# Reading a minibinder's interface with a Shewanella lambda phage protein

A tyrosine sits on a loop of our target, offering a broad aromatic ring for a partner to lean against. The target is a lambda phage protein from Shewanella, possibly just one domain of it, and its partner is a helical minibinder of 63 residues. All structures and outcomes here are computed predictions, not measurements, and real binding may differ.

Target sequence: MPSKEIKTIGTDEYVSVNQLYNIPVGTAFNIQVQFMYGVRAHFGASKPPVETVAYRIIPALLTELYYVEQGSEELFLLGHAAPAHIQVEV

Starting binder: ESAEEKLRRFFTAHGASEEDQDRFFDFVSLPDGAPVDGMPPSDVRQIRRAFRRNARKILRALQ

The predicted pose of the binder on its target:
């Protein structure tokens, strides 16, 4: 399955991966997070505020894909202290 | 060939720019406890640990 265009996730507000790549919520996909540091990841019904503590970290490991399983909630990302580049594979 | 040179070849092959590679090596070389502006200290430790673990994994795979 071909990879989608690389996108930059900034630090000012959470961005929906599903909206950014036109992926229906609940569809399974893989995320590659590229340098730097990583992203804050929040699964939820709506965009969280920047100061939320309800996030997990996806480190920018470049070669390791993060799997979002079928049936997952919408995925929101924020660059962790710096913009991060991402790519998805659907 | 040094460990850094092996890692740079690997990162280049996976599409990382020279600038991003320089930033990676600068980050993993920071002294313990060095802050990163805008990042909680526990998150800095988590990401550095993940980066170092992944680098060791890559180096072992290249042997």
């Amino acid at each position: 399955m071909p990879s989608k265009e690389i996108k930059t996730i900034g630090t000012d507000e959470y961005v929906s991966v599903n909206q950014l790549y036109n992926i229906p919520v609940g569809t399974a996909f893989n995320i590659q997070v590229q340098f730097m540091y990583g992203v804050r990841a929040h699964f939820g019904a709506s965009k969280p505020p920047v100061e939320t503590v309800a996030y997990r970290i996806i480190p920018a490991l470049l070669t390791e894909l993060y799997y979002v399983e079928q049936g997952s909630e919408e995925l929101f990302l924020l660059g962790h202290a710096a913009p991060a580049h991402i790519q998805v594979e659907v | 060939e040094s460990a850094e040179e092996k890692l740079r070849r690997f990162f280049t092959a996976h599409g990382a720019s020279e600038e991003d590679q320089d930033r990676f090596f600068d980050f993993v070389s920071l002294p313990d406890g060095a802050p990163v502006d805008g990042m909680p200290p526990s998150d800095v430790r988590q990401i550095r640990r993940a980066f170092r673990r992944n680098a060791r994994k890559i180096l072992r795979a290249l042997q």

That tyrosine is Y37, and the binder initially surrounds it with F27, V36, M39, I47 and F51. Nearby, binder F11, A16, D20 and F24 gather around target F35, while the third helix runs past target I57, P59 and L61. At each step we compare a set of binder swaps with the reference, meaning the best design so far.

## The third helix

Is the D43M+F51I variant predicted to bind more strongly? No, it appears far weaker. In the reference, binder D43 hydrogen-bonds to target Y55 and H80, and binder F51 rests against target Y37, P59, A60 and L61. Methionine cannot reproduce those bonds and isoleucine is smaller than the ring, but the variant has no reliable placement, so we cannot divide the blame.

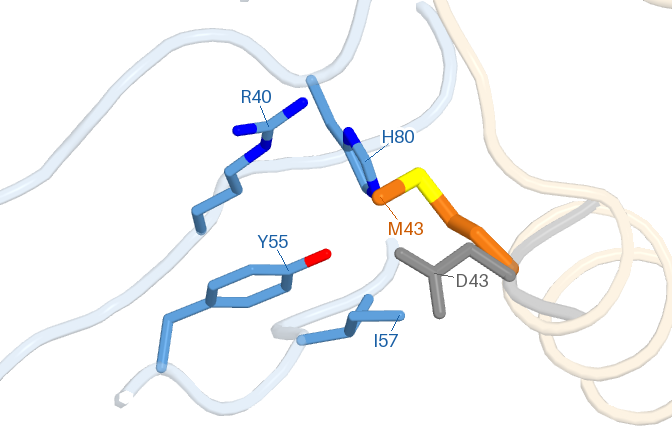
D43M laid onto the reference pose, with the old side chain in gray, the new one in orange and target R40, Y55, I57 and H80 in blue. Here and below, any dashes link polar atoms that lie close in one sampled model; a bond that most other predictions lack is treated as absent in the text.

Could you say whether I47N+F51Q is a favourable change? No, it is predicted to be very unfavourable, and no dependable complex emerges. Binder I47 normally touches target Y37 and I57, one helical turn from F51. Putting polar amides at both positions probably removes much of the helix's hydrophobic face.

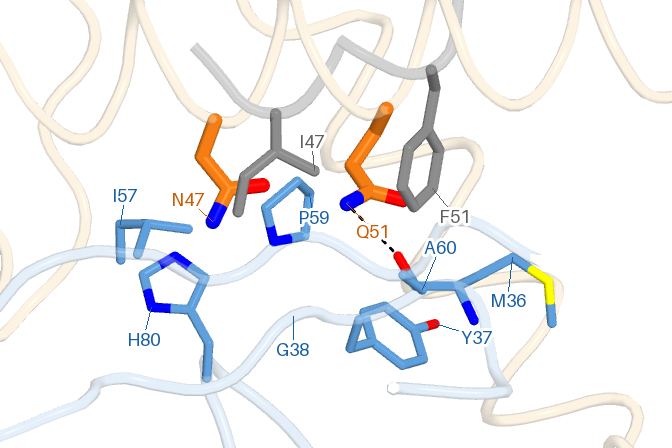
I47N+F51Q beside target Y37, I57, P59 and A60.

Does predicted binding rise after F11Y+F51E? No, it falls. In the first helix, Y11 keeps the old contacts with target F35 and L62. E51 gains a hydrogen bond to the backbone of target A60 but gives up the ring's packing. A charge in this nonpolar patch seems the likelier cost, although the swaps are not tested apart.

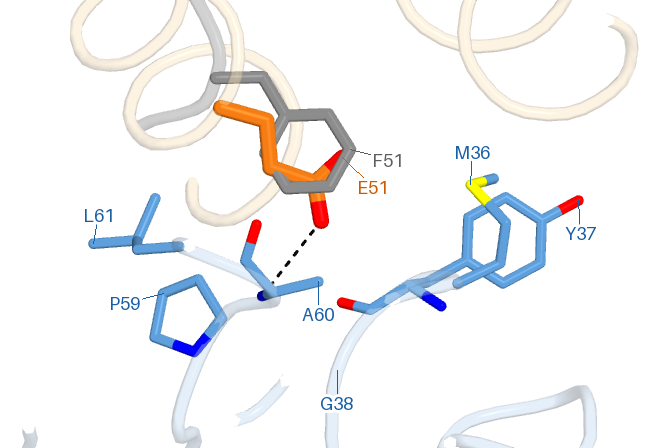
F51E among target Y37, P59, A60 and L61.

Is F51L+N54D expected to bind more strongly? Yes, it appears stronger, and it becomes the reference. L51 only grazes the patch that F51 covered. Binder N54 hydrogen-bonds to the backbone of target L61, whereas D54 bonds to the backbone of L62 and T63 and to the T63 side chain. A carboxylate suits a loop offering backbone NH groups and a hydroxyl, which may explain the gain, though leucine could also contribute.

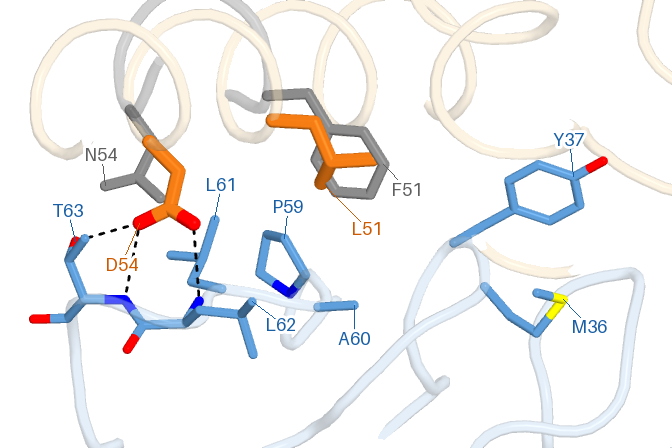
F51L+N54D with target Y37 and the stretch from P59 to T63.

Would you call D43N+A50F favourable? No, the prediction is strongly unfavourable, with no trustworthy arrangement of the pair. N43 removes the charge facing target Y55 and H80, while F50 puts a large ring where alanine fits against target P59. Weakened hydrogen bonding, crowding or both could be responsible.

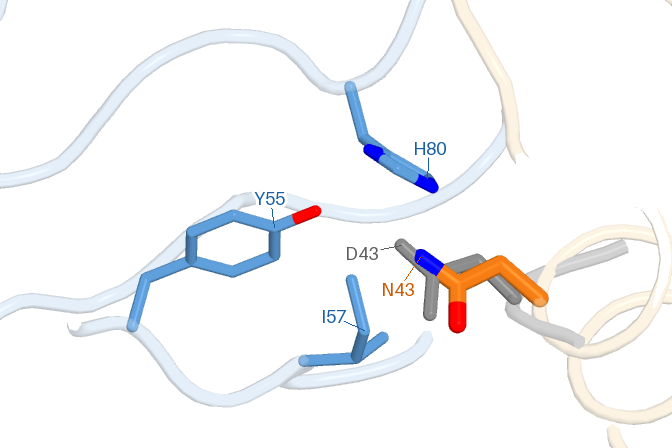
D43N near target Y55, I57 and H80.

## The second helix and the target's backbone

Does modelled binding rise after D20E+F24R? Yes, it rises, and both swaps join the reference. The longer E20 leaves target F35, stays against M36 and reaches H85 with a hydrogen bond. Binder F24 has no steady contact by this stage, but R24 lies against target F35 and hydrogen-bonds to the backbone of Q34, M36 and A60. Arginine's reach and multiple donors plausibly suit these carbonyls, though the gain belongs to the pair.

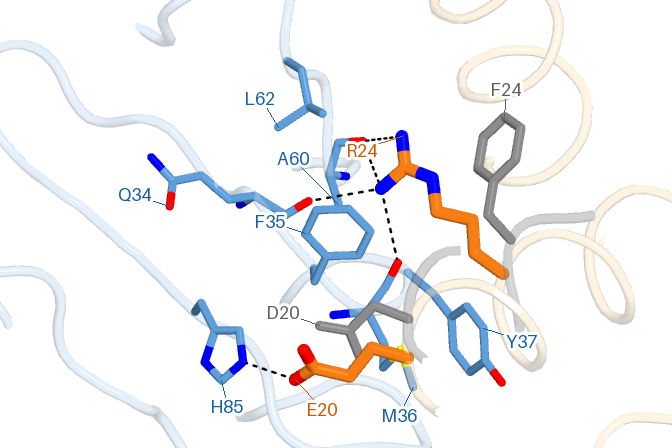
D20E+F24R with target Q34, F35, M36, A60 and H85.

## Both ends of the third helix

Is D43I+A50L predicted to hold the target more tightly? No, it appears much weaker. L50 still touches target P59, but I43 retains only the contact with target I57, losing the bonds to Y55 and H80. Binder Q46 and I47 also slip off target I57, suggesting that this end of the helix loosens.

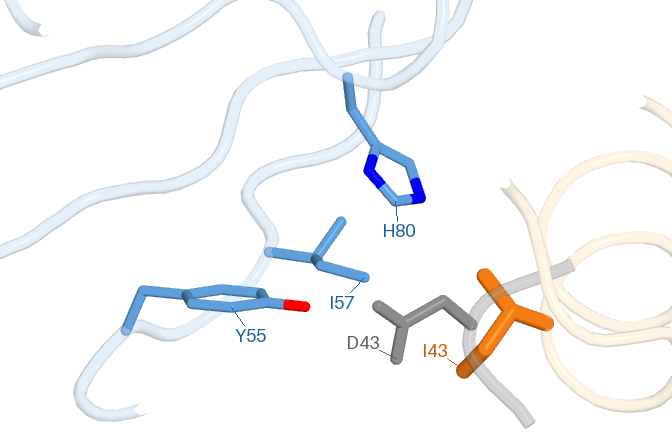
D43I beside target Y55, I57 and H80.

Could D54Y+I58D be a favourable change? No, it is predicted to be very unfavourable, and the binder finds no convincing position. Both original residues touch target T63. Tyrosine probably cannot mimic aspartate's compact grip on that loop, and D58 substitutes a charge for nonpolar packing.

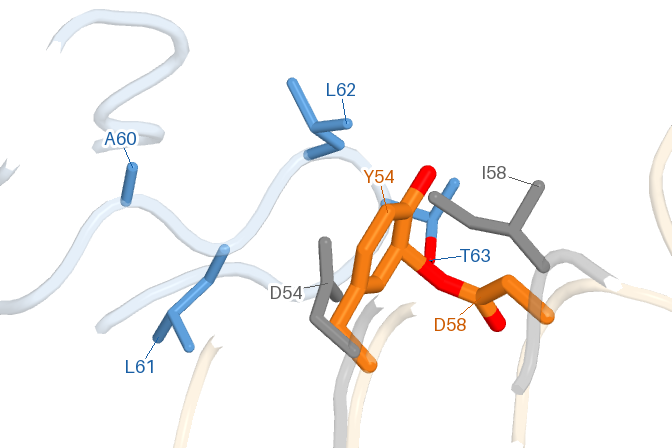
D54Y+I58D by target A60, L61, L62 and T63.

## Across the target's loops

Does predicted binding rise with F27M+V36E? No, it drops. M27 still meets target Y37, and E36, in the binder's loop, only brushes the target, as valine does. Binder R24 loses its bond to the backbone of target M36. An aromatic ring may support Y37 better than flexible methionine, but the new charge could matter too.

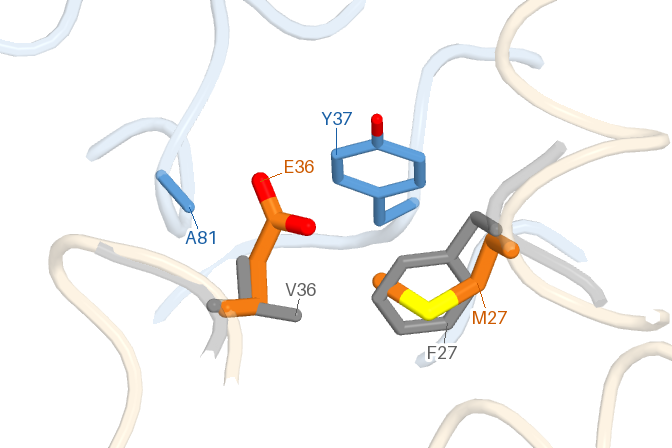
F27M+V36E near target Y37 and A81.

Is R24F+D54M expected to bind more strongly? No, it appears weaker. F24 touches target M36, and M54 lies along target L61, L62 and T63, but the hydrogen bonds from both positions vanish. Binder K57 also lets go of target T63. Nonpolar contact seems a poor substitute for pairing with these backbone groups.

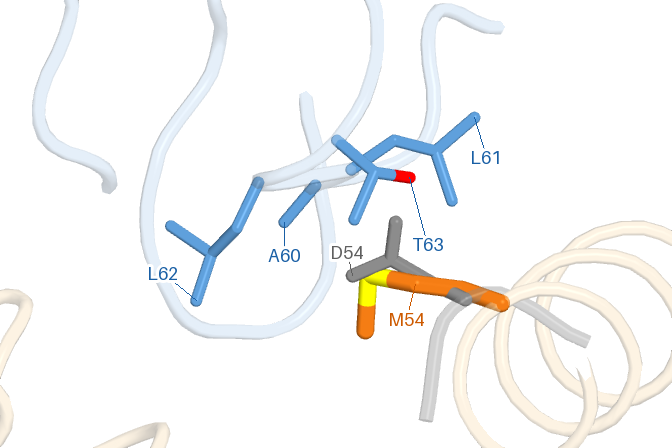
D54M alongside target L61, L62 and T63.

Would you judge A16K+F27Y favourable? It is predicted to be neutral, so the reference stays. K16, in a binder loop, keeps the contact with target F35 and adds hydrogen bonds to Q34 and H85. Y27 stays on target Y37 and bonds to H80. Meanwhile, binder H14, G38 and M39 lose contacts with target L62, R40 and Y37, respectively, so gains and losses may cancel.

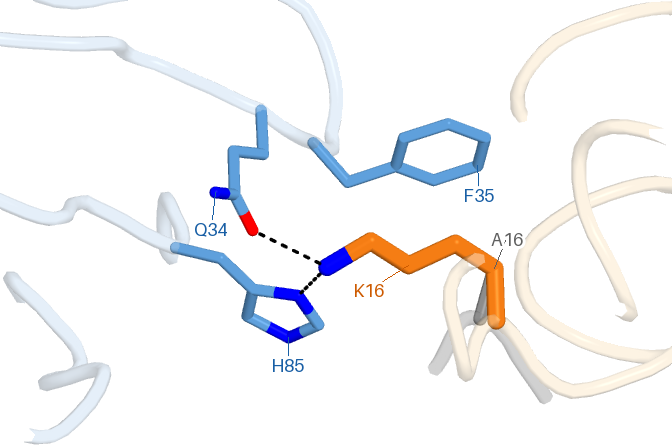
A16K with target Q34, F35 and H85.

Does computed binding rise after R24F+M39Q? No, it falls steeply, leaving no reliable complex to inspect. Phenylalanine cannot supply arginine's bonds to the target backbone. Glutamine is also more polar than binder M39, which nestles among target Y37, H80 and A81, so separate parts of the interface probably suffer together.

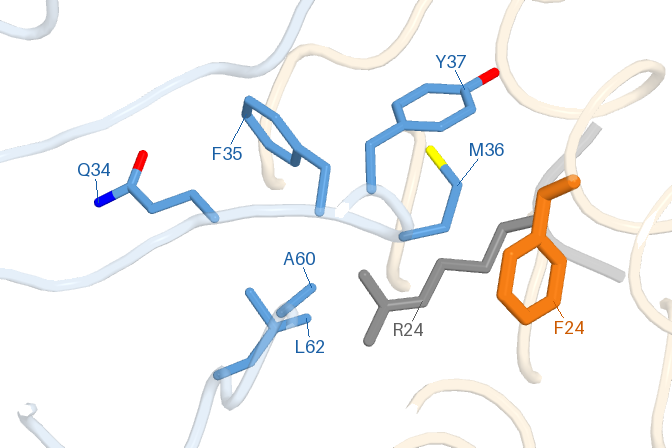
R24F among target Q34, F35, M36 and A60.

Is D54M+A61E predicted to be the stronger binder? No, it appears weaker. M54 touches only target L61, without aspartate's hydrogen bonds, and binder K57 and I58 lose target T63. Binder position 61 makes no lasting contact before or after, which points toward position 54 without proving it responsible.

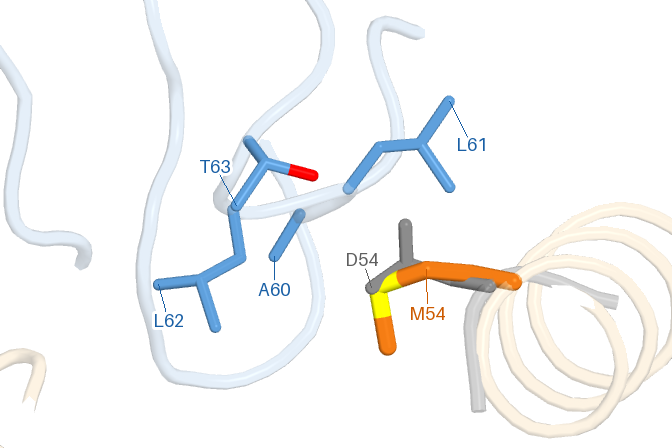
D54M by the target loop from A60 to T63.

Can you say whether F27N+D54N helps binding? No, it is predicted to do great harm, and the binder's placement becomes uncertain. N27 removes the ring against target Y37, and N54 removes the charge beside target L62 and T63. Since the starting design accommodates N54, losing the ring may be an important part of the damage.

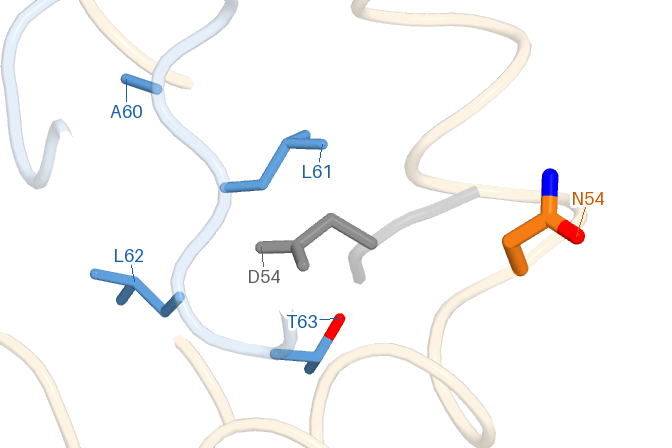
D54N laid onto the reference pose near target L61, L62 and T63.

Does predicted binding climb after D43R+D54I? No, it falls sharply, with no credible bound arrangement. Arginine brings extra length and the opposite charge to target Y55 and H80, while isoleucine's side chain cannot hydrogen-bond to target L62 or T63. The third helix presumably loses both polar anchors.

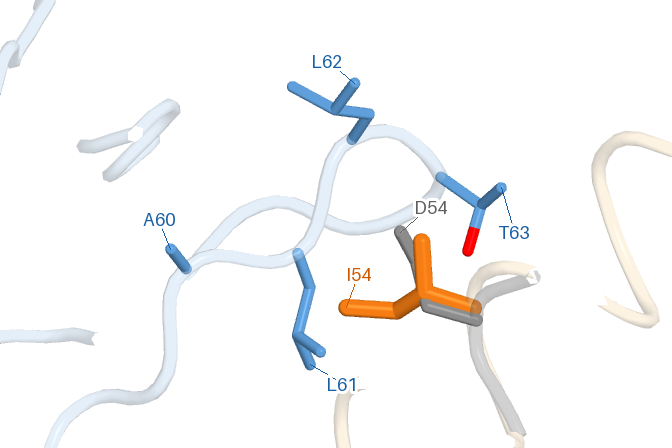
D54I laid onto the reference pose beside target A60 through T63.

Is R24F+D54L expected to bind more tightly? No, it appears far weaker. F24 makes no stable contact, and L54 rests on target L61 and L62 without hydrogen bonds. Binder H14 and K57 also lose target L62 and T63, respectively. Again, hydrophobic side chains seem unable to replace the arginine and aspartate.

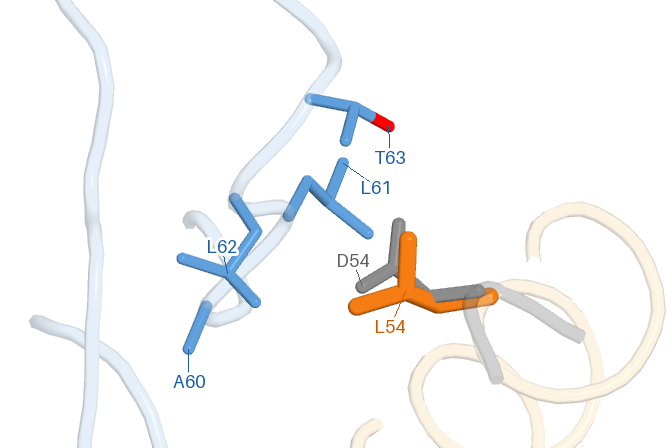
D54L with target A60, L61, L62 and T63.

## The first helix and the binder's loops

Would H14K+P40V count as favourable? It is predicted to be neither helpful nor harmful, and the reference is kept. Binder H14 lies against target L62, which K14 only skims. V40 loses proline's faint contact with target Y55 and H80. These light contacts appear to contribute little.

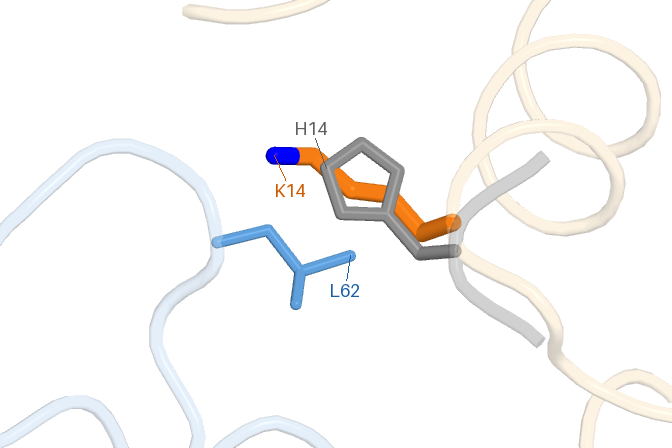
H14K next to target L62.

Does modelled binding rise after H14F+A16I? No, it stays about level, and neither swap is kept. F14 retains target L62 and also reaches Q34, while I16 touches target F35 as alanine does. The contacts do not explain why the added bulk brings no benefit.

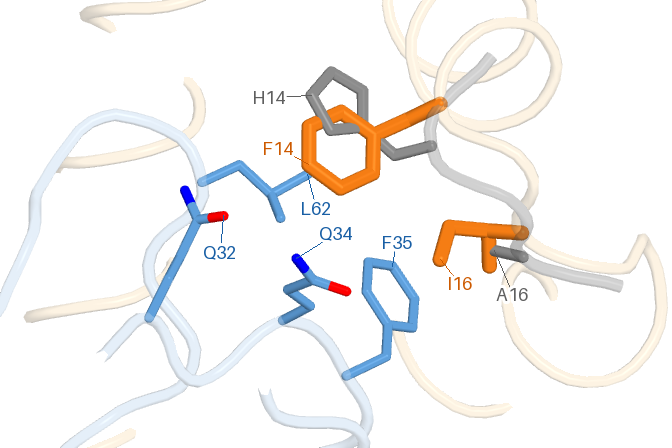
H14F+A16I with target Q32, Q34, F35 and L62.

## The whole interface

The best design carries D20E+F24R+F51L+N54D. It is predicted to bind far better than the starting binder, with a confidently modelled interface.

Its sequence: ESAEEKLRRFFTAHGASEEEQDRRFDFVSLPDGAPVDGMPPSDVRQIRRALRRDARKILRALQ

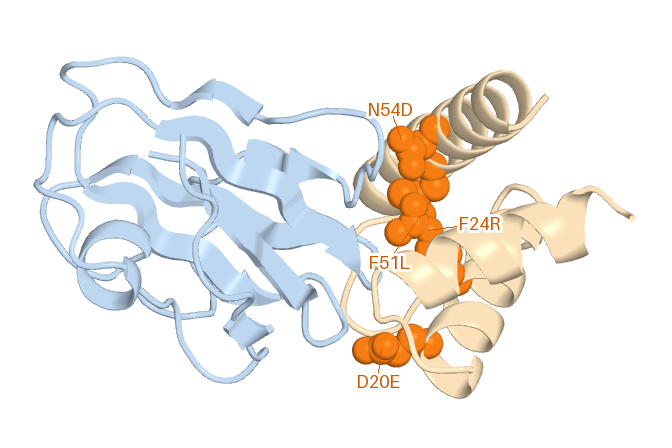
The final complex, with the target in pale blue, the binder in pale orange and the side chains of D20E+F24R+F51L+N54D as orange spheres.

What, then, does this target want? The predictions favour well-placed polar anchors around a hydrophobic centre. On the binder, that means aspartate at 54 for the target's L62 and T63, arginine at 24 for the backbone of target Q34, M36 and A60, and aspartate at 43 for target Y55 and H80. Glutamate at 20 accompanies the arginine and reaches target H85.

Between these anchors, the predictions favour keeping binder F27, M39 and I47 around target Y37, a small alanine at 50 against target P59, and leucine at 51 alongside D54. Binder positions 14 and 16 appear tolerant of several kinds of side chain.

Because swaps come in pairs, each single-position preference is an inference. Still, the predictions argue against replacing the anchors with hydrophobic residues, enlarging position 50, or putting amides or charges into the nonpolar centre. An extra hydrogen bond does not guarantee a predicted gain, especially when neighbouring contacts are lost along the way.